The target is a helix-turn-helix transcriptional regulator from Paenibacillus, or possibly a single domain of it. Its binding site is a largely helical surface with adjoining loops, and the binder is a nanobody. Nothing here has been measured: structures and outcomes alike are computed predictions.

Target sequence: MTEQEIYTFIGSNIRRWRISKKWTQDELGVKLEMSRPSISNIEAGRHHISLHLLFRLAVILEISPQELISQ

Starting nanobody, numbered sequentially along the chain: QVQLVESGGGSVQAGGSLRLSCAASGSTISTYDFGWYRQAPGKQRELVAAIISNGVAAYADFVKGRFTISRDNAKNTVYLQMNSLKPEDTAVYYCKAERVRGIGSGGGDSYWGQGTQVTVSS

Predicted starting complex, target first:
Amino acid sequence: MTEQEIYTFIGSNIRRWRISKKWTQDELGVKLEMSRPSISNIEAGRHHISLHLLFRLAVILEISPQELISQ
Amino acid sequence: QVQLVESGGGSVQAGGSLRLSCAASGSTISTYDFGWYRQAPGKQRELVAAIISNGVAAYADFVKGRFTISRDNAKNTVYLQMNSLKPEDTAVYYCKAERVRGIGSGGGDSYWGQGTQVTVSS
Repeated sequence: MTEQEIYTFIGSNIRRWRISKKWTQDELGVKLEMSRPSISNIEAGRHHISLHLLFRLAVILEISPQELISQ
Repeated sequence: QVQLVESGGGSVQAGGSLRLSCAASGSTISTYDFGWYRQAPGKQRELVAAIISNGVAAYADFVKGRFTISRDNAKNTVYLQMNSLKPEDTAVYYCKAERVRGIGSGGGDSYWGQGTQVTVSS
């Protein structure tokens, strides 16, 4: 059993919202205290984002967490 | 070390309600985040609702205010109240516990239940 499609979907939402803010991956990384490669892995779904980080990310993007888990 | 057992599933007619429980043992749930996921036959598992350790919750759009996730630390249990059920809600529902480990957490500290079947007939 694999969760991969969940994280690919969430990652694409994170990327879309970051781009809408006109932020680079480096800039998002600074806000999260994470490296740019870590942001890239999350956006691609290679790194399985935890629920804790997902909720924190929603705060940083100034959106509700629902925007990251919904299409 | 955490074991999760889902219960409360069953068959119901459209418009009905069910309350799912996710009872945890082996550790207290106070430092865990939880998600309810579902998987319909032939479909991929999807996140339905999440609740983090401080009680803040989030829901997928298809829930549309019909479901409520909650936690009861005294009973070591997480719930999913499902109202106004539709046939498309038919699926096996799983709870997942994630231990909070700080920034950039990876796999290894998560636990799944065995699932409970929900069937909604029209």

At the outset, the nanobody's CDR2 lies against the target's Leu51 and Phe55, while CDR3 reaches Glu3, Tyr7, Met34 and His47, among others. Framework residues meet the target near both ends of its chain. Each mutant is made from, and compared with, the best design so far, called the reference.

The first mutant combines D33L and F34Y in CDR1 with I52P in CDR2. Asp33 rests on the target's Leu51 and hydrogen-bonds to its His52 backbone, Phe34 grazes Leu51, and Ile52 covers Leu51 and Phe55. This variant is thought to leave the binder far less able to bind. No reliable complex emerges. Leucine cannot make the aspartate's bond, and proline may distort CDR2.

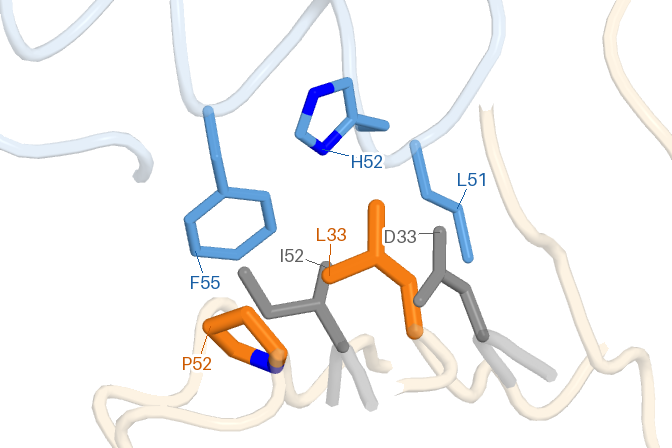
D33L and I52P beside target Leu51, His52 and Phe55, with old side chains gray, new ones orange and target residues blue. In every panel, a dashed line is a polar contact in that particular model; the text counts only contacts that most of the models share.

Another mutant pairs D33Q, at the same contact with target Leu51 and His52, with S105Y in CDR3, where serine brushes the target's His47 and Ser50. The predicted verdict is sharply reduced binding. The binder's placement becomes uncertain, perhaps because glutamine is too long for the backbone bond or tyrosine crowds the loop.

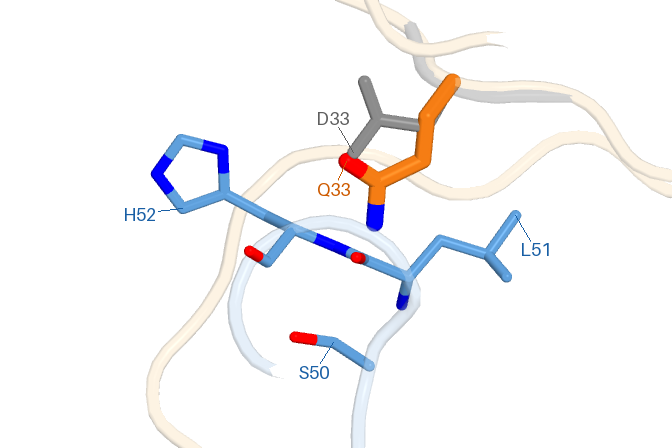
D33Q near target Ser50, Leu51 and His52, with the designs superimposed.

Y59V, E98A and G104T come next. Tyr59 in CDR2 skims the target's Gln66, Ile69 and Ser70. In CDR3, Glu98 rests on target Leu51 and hydrogen-bonds to its backbone, while the Gly104 backbone bonds to target His47. The combination is likely a major setback, and yields no dependable model. Losing the glutamate's carboxylate is one plausible cause.

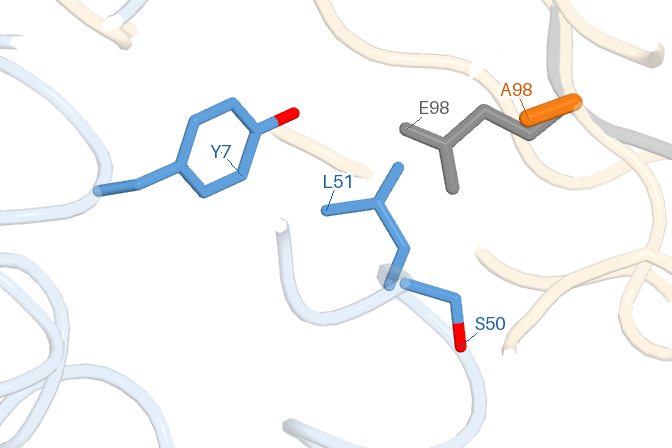
E98A near target Tyr7, Ser50 and Leu51, with the designs superimposed.

V56A and A57T in CDR2 are combined with G106L in CDR3. Val56 lies on the target's Phe55, Ala57 grazes Phe55 and Gln66, and Gly106 just reaches His47. These replacements are predicted to favor binding, and all three enter the reference. Ala56 and Thr57 keep their predecessors' contacts, Leu106 finds no lasting partner, and packing on target Met1 and His52 is lost elsewhere. The contacts do not explain the gain.

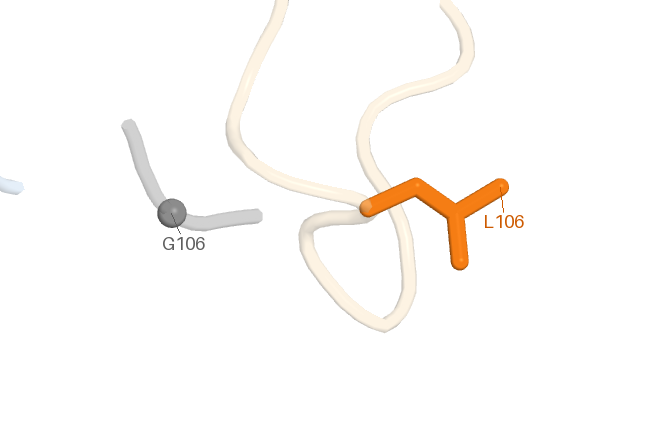
G106L with the designs superimposed and no target residue near enough to draw.

V100P and G108Y both alter CDR3, where Val100 now only brushes the target's His52 and Gly108 has no stable contact. Predicted affinity improves greatly, and both are carried forward. Tyr108 lies across the target's His48, Ile49 and Ser50 and hydrogen-bonds to the His48 backbone, while the binder's Leu106 gains a backbone bond to target His47. Tyrosine seems suited to this loop, offering a broad ring and a polar tip. Pro100 makes no lasting contact but may help by stiffening CDR3.

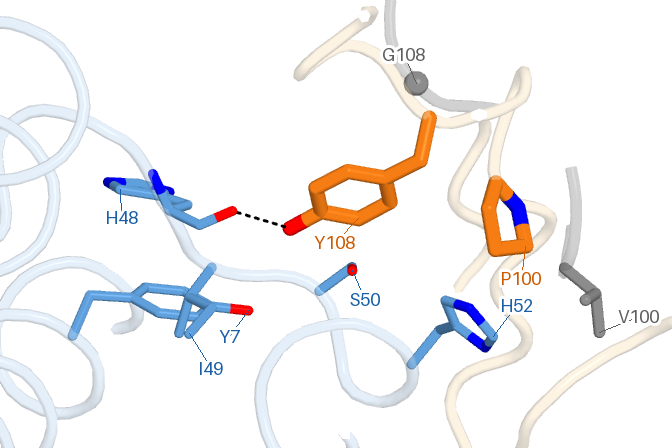
G108Y and V100P with target Tyr7, His48, Ile49, Ser50 and His52.

Consider A58P, P100A and L106I. Ala58 in CDR2 sits against the target's Phe55 and Pro65, Pro100 is out of contact, and Leu106 now rests on target Met34 and His47 as well as making its backbone bond. If these replacements are made, the binder is expected to bind much worse. No clear binding mode remains. Each changes backbone preferences, so any could misalign a loop.

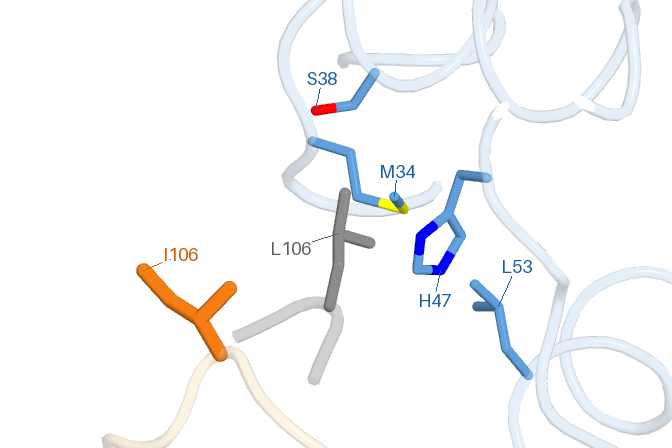
L106I near target Met34, Ser38, His47 and Leu53, with the designs superimposed.

F34W, A56G and T57F change a residue at the edge of target Leu51, one resting on target Phe55 and one grazing that ring, respectively. The variant is thought to be less able to bind. The larger aromatics gain no contact, Gly56 scarcely reaches Phe55, and the binder's Leu106 loses its hold on target His47. The alanine's methyl group may supply useful packing.

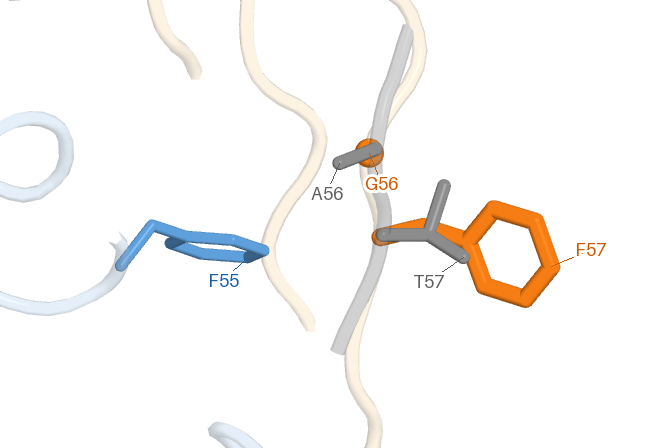
A56G and T57F beside target Phe55.

D33W, Y59N and L106F replace the aspartate on target Leu51, the tyrosine skimming target Gln66, Ile69 and Ser70, and the leucine on target Met34 and His47. The computed verdict is greatly reduced binding. The complex cannot be modelled with confidence, possibly because rings are too bulky at 33 or 106.

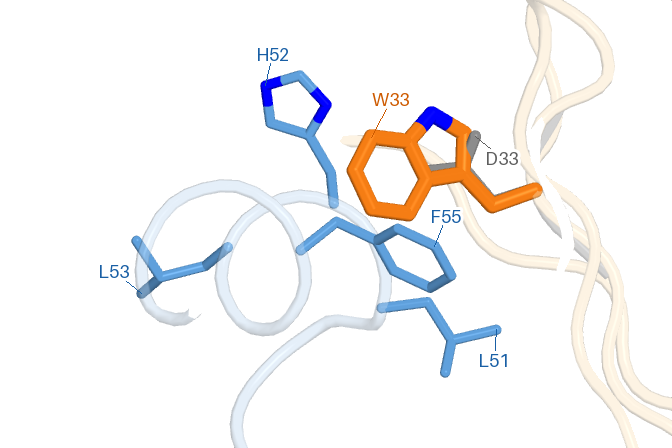
D33W near target Leu51, His52, Leu53 and Phe55, with the designs superimposed.

In the mutant carrying I52F, A56P and L106I, the outgoing Ile52 and Ala56 share the target's Phe55, Ile52 also covers Leu51, and Leu106 meets Met34 and His47. This is likely a severe setback, with no trustworthy arrangement of the chains. A ring and a proline may spoil the close fit of CDR2, though L106I could also be responsible.

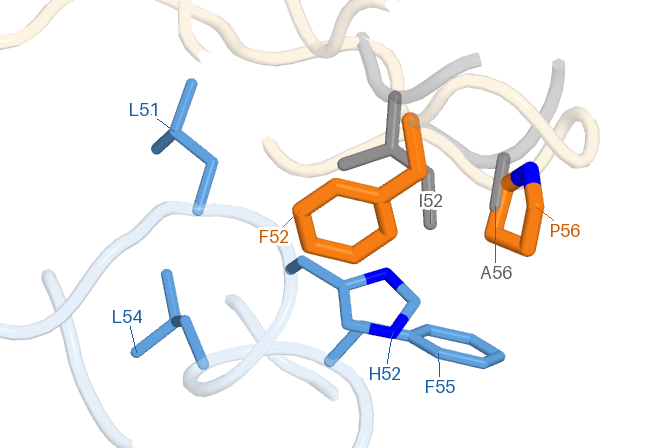
I52F and A56P with target Leu51, His52, Leu54 and Phe55.

Y59Q and Y108F replace two tyrosines, one lightly touching the target's Gln66, Ile69 and Ser70, the other bonded to its His48 backbone. The pair is predicted to disfavor binding. Gln59 keeps the same light contacts. Phe108 still lies on target Ile49 and Ser50 but loses His48, suggesting that the hydroxyl matters.

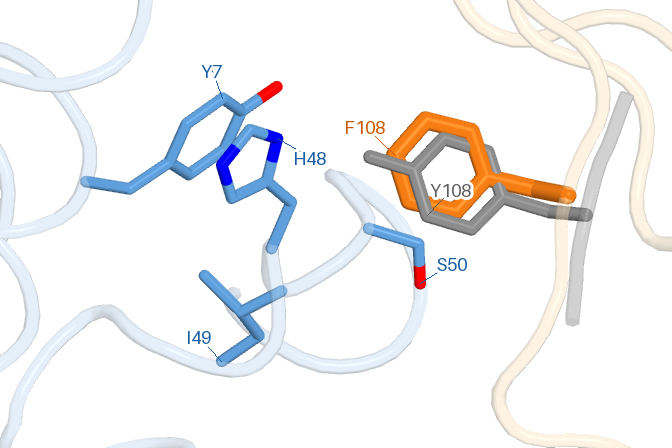
Y108F with target Tyr7, His48, Ile49 and Ser50.

G35A, E98R and L106M alter a CDR1 glycine grazing target Leu51, the glutamate bonded to that residue's backbone, and the leucine on target Met34 and His47. Predicted affinity falls steeply, and the binder has no well-defined position. Arginine cannot accept a hydrogen bond as glutamate does, which may account for part of the loss.

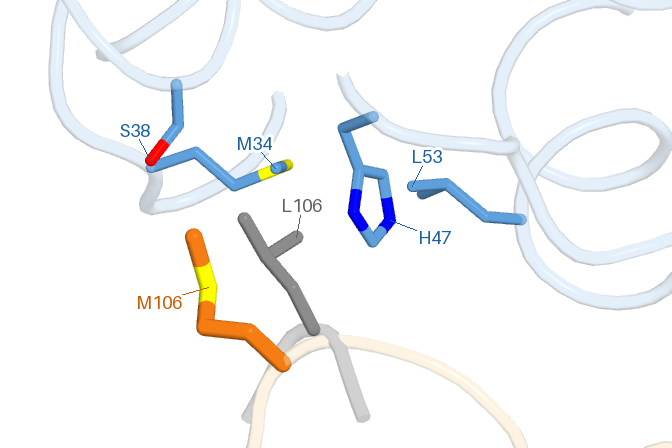
L106M near target Met34, Ser38, His47 and Leu53, with the designs superimposed.

T57A and Y108G restore two starting residues, replacing a threonine at the edge of target Phe55 and the tyrosine spanning target His48 to Ser50. With both made, the binder is expected to bind far worse. Ala57 still grazes Phe55, but Gly108 holds nothing, and a recovered bond from the binder's Asp33 to the target's His52 backbone does not compensate. The missing tyrosine is the likelier cause.

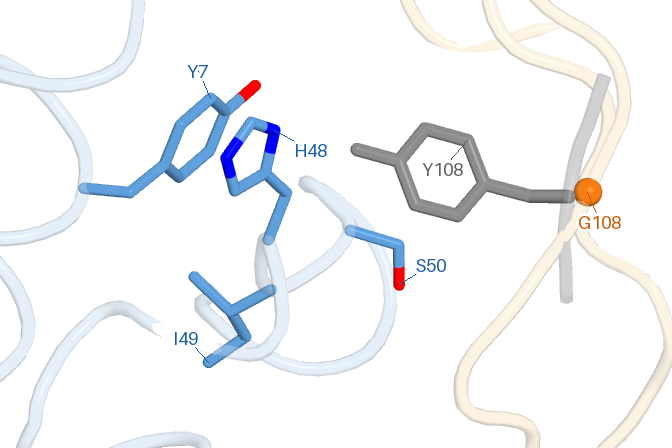
Y108G with target Tyr7, His48, Ile49 and Ser50.

D33R, F34Y and Y108R change two CDR1 residues beside target Leu51 and the tyrosine on the target's His48 loop. This variant is thought to be much less able to bind. No convincing complex forms in the model. Charge reversal at 33 may contribute, as may a flexible cation in place of the ring at 108.

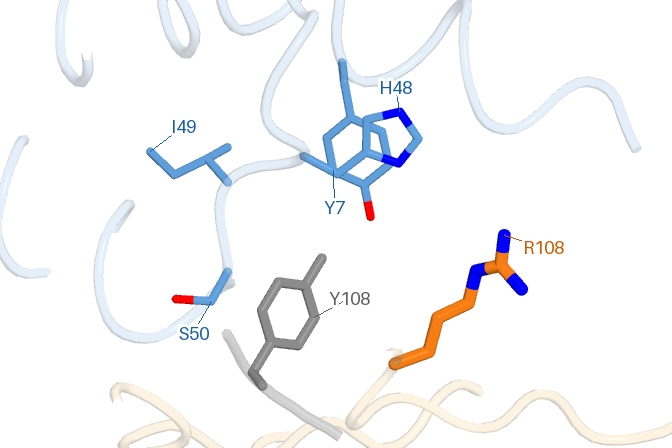
Y108R near target Tyr7, His48, Ile49 and Ser50, with the designs superimposed.

T57A, L106G and Y108F together probe the light contact with target Phe55, the leucine on target Met34 and His47, and the tyrosine bonded to target His48. The predicted verdict is reduced binding. Ala57 still brushes Phe55, Gly106 only grazes His47, and Phe108 rests on target His48 and Ser50 without a hydrogen bond. CDR3 seems to lose both packing and polar anchoring.

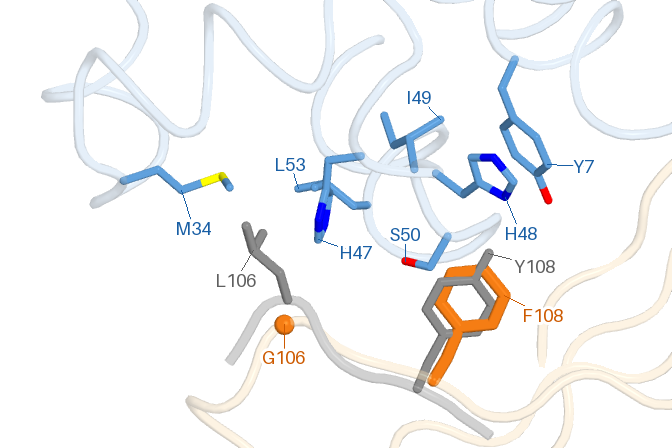
Y108F and L106G with target Tyr7, Met34, His47 to Ser50, and Leu53.

L106G and Y108F are also made with Thr57 retained, replacing the same partners of target Met34 and His47 to Ser50. This is likely a setback. Gly106 again has little contact, and Phe108 lies on target Ile49 and Ser50. The CDR3 replacements thus suffice for a predicted loss, and T57A appears to matter little.

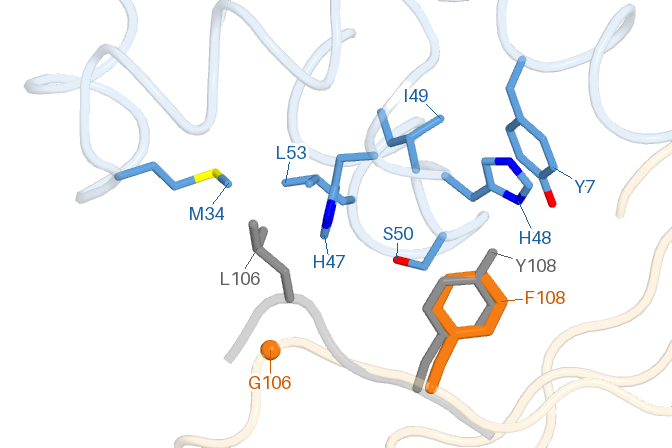
Y108F and L106G beside target Tyr7, Met34, His47 to Ser50, and Leu53.

Another mutant joins A50L, I103L and Y108W. Ala50 in CDR2 fits against the target's Leu51 and Phe55, Ile103 no longer has a stable partner, and Tyr108 covers the target's His48 loop. The set is predicted to disfavor binding strongly, leaving the orientation unresolved. Leucine may overfill the space at 50, and tryptophan lacks the tyrosine's hydroxyl.

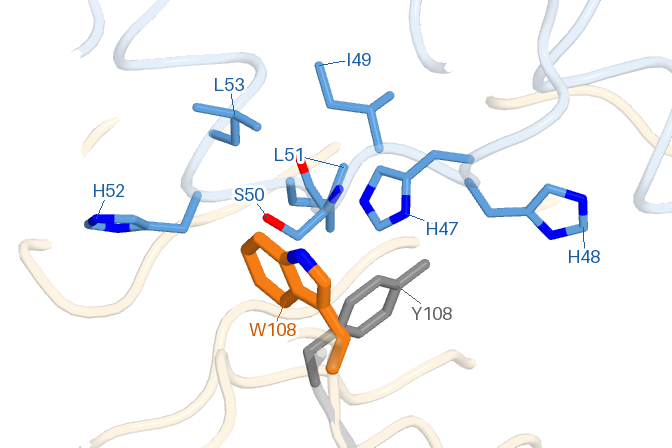
Y108W near target His47 to Leu53, with the designs superimposed.

A58I, P100A and L106R replace the alanine on target Phe55 and Pro65, the noncontacting proline, and the leucine on target Met34 and His47. Predicted affinity drops sharply, with no credible model of the complex. Crowding at 58, a looser CDR3 or a charge beside methionine could each be responsible.

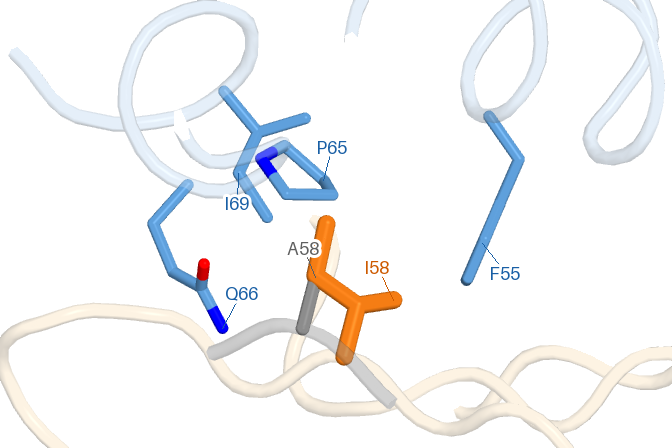
A58I with target Phe55, Pro65, Gln66 and Ile69.

N54S in CDR2 accompanies S105L and G107D in CDR3. None of the three outgoing residues has a lasting contact in the reference. If these replacements are made, the binder is expected to bind better, and the mutant becomes the reference. Leu105 settles on the target's Leu53 and Arg56, whereas Ser54 and Asp107 remain without partners. Nonpolar packing against leucine and the arginine's aliphatic stem is a plausible reason, although S105L is not tested alone.

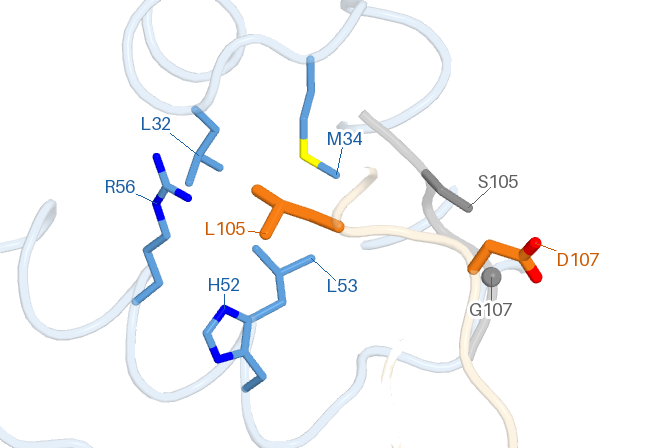
S105L and G107D near target Leu32, Met34, His52, Leu53 and Arg56, with the designs superimposed.

This design is the best overall. It carries N54S, V56A, A57T, V100P, S105L, G106L, G107D and G108Y, has a confidently modelled interface, and is predicted to bind far better than the starting nanobody.

Final sequence: QVQLVESGGGSVQAGGSLRLSCAASGSTISTYDFGWYRQAPGKQRELVAAIISSGATAYADFVKGRFTISRDNAKNTVYLQMNSLKPEDTAVYYCKAERPRGIGLLDYDSYWGQGTQVTVSS

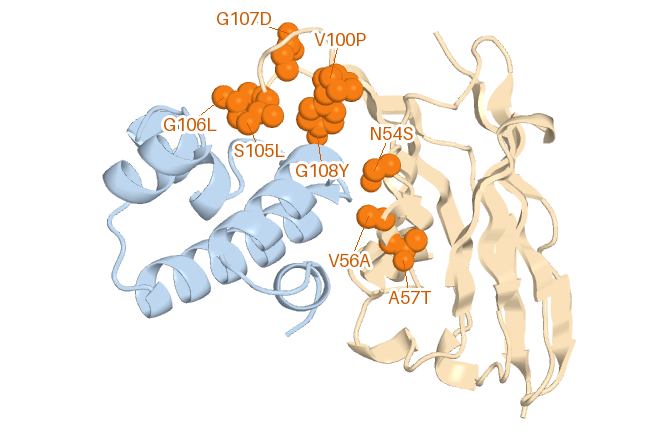
The final complex, with the target pale blue, the binder pale orange and side chains that differ from the start as orange spheres.

The predictions favor a binder that covers the target's Leu51 and Phe55 with compact nonpolar side chains: Ala50, Ile52, Ala56 and Ala58. They favor keeping Asp33 beside target Leu51 and Glu98 bonded to its backbone. In every reference, the binder's Lys96 pairs with target Glu3 and Tyr7, and framework residues Tyr37, Leu47, Asp61 and Trp112 meet target Ile6, Ile69, Ser70 and Glu3, though none of these is varied.

In CDR3, the predictions favor leucine at 105 against target Leu53 and Arg56, leucine at 106 against target Met34 and His47, and tyrosine at 108, whose ring and hydroxyl engage the target's His48 loop. Since replacements always come in groups, these individual preferences remain inferences. On the same evidence, it seems best to avoid bulkier residues or prolines where CDR2 meets target Phe55, the loss of either carboxylate beside target Leu51, and any departure from Leu106 or Tyr108.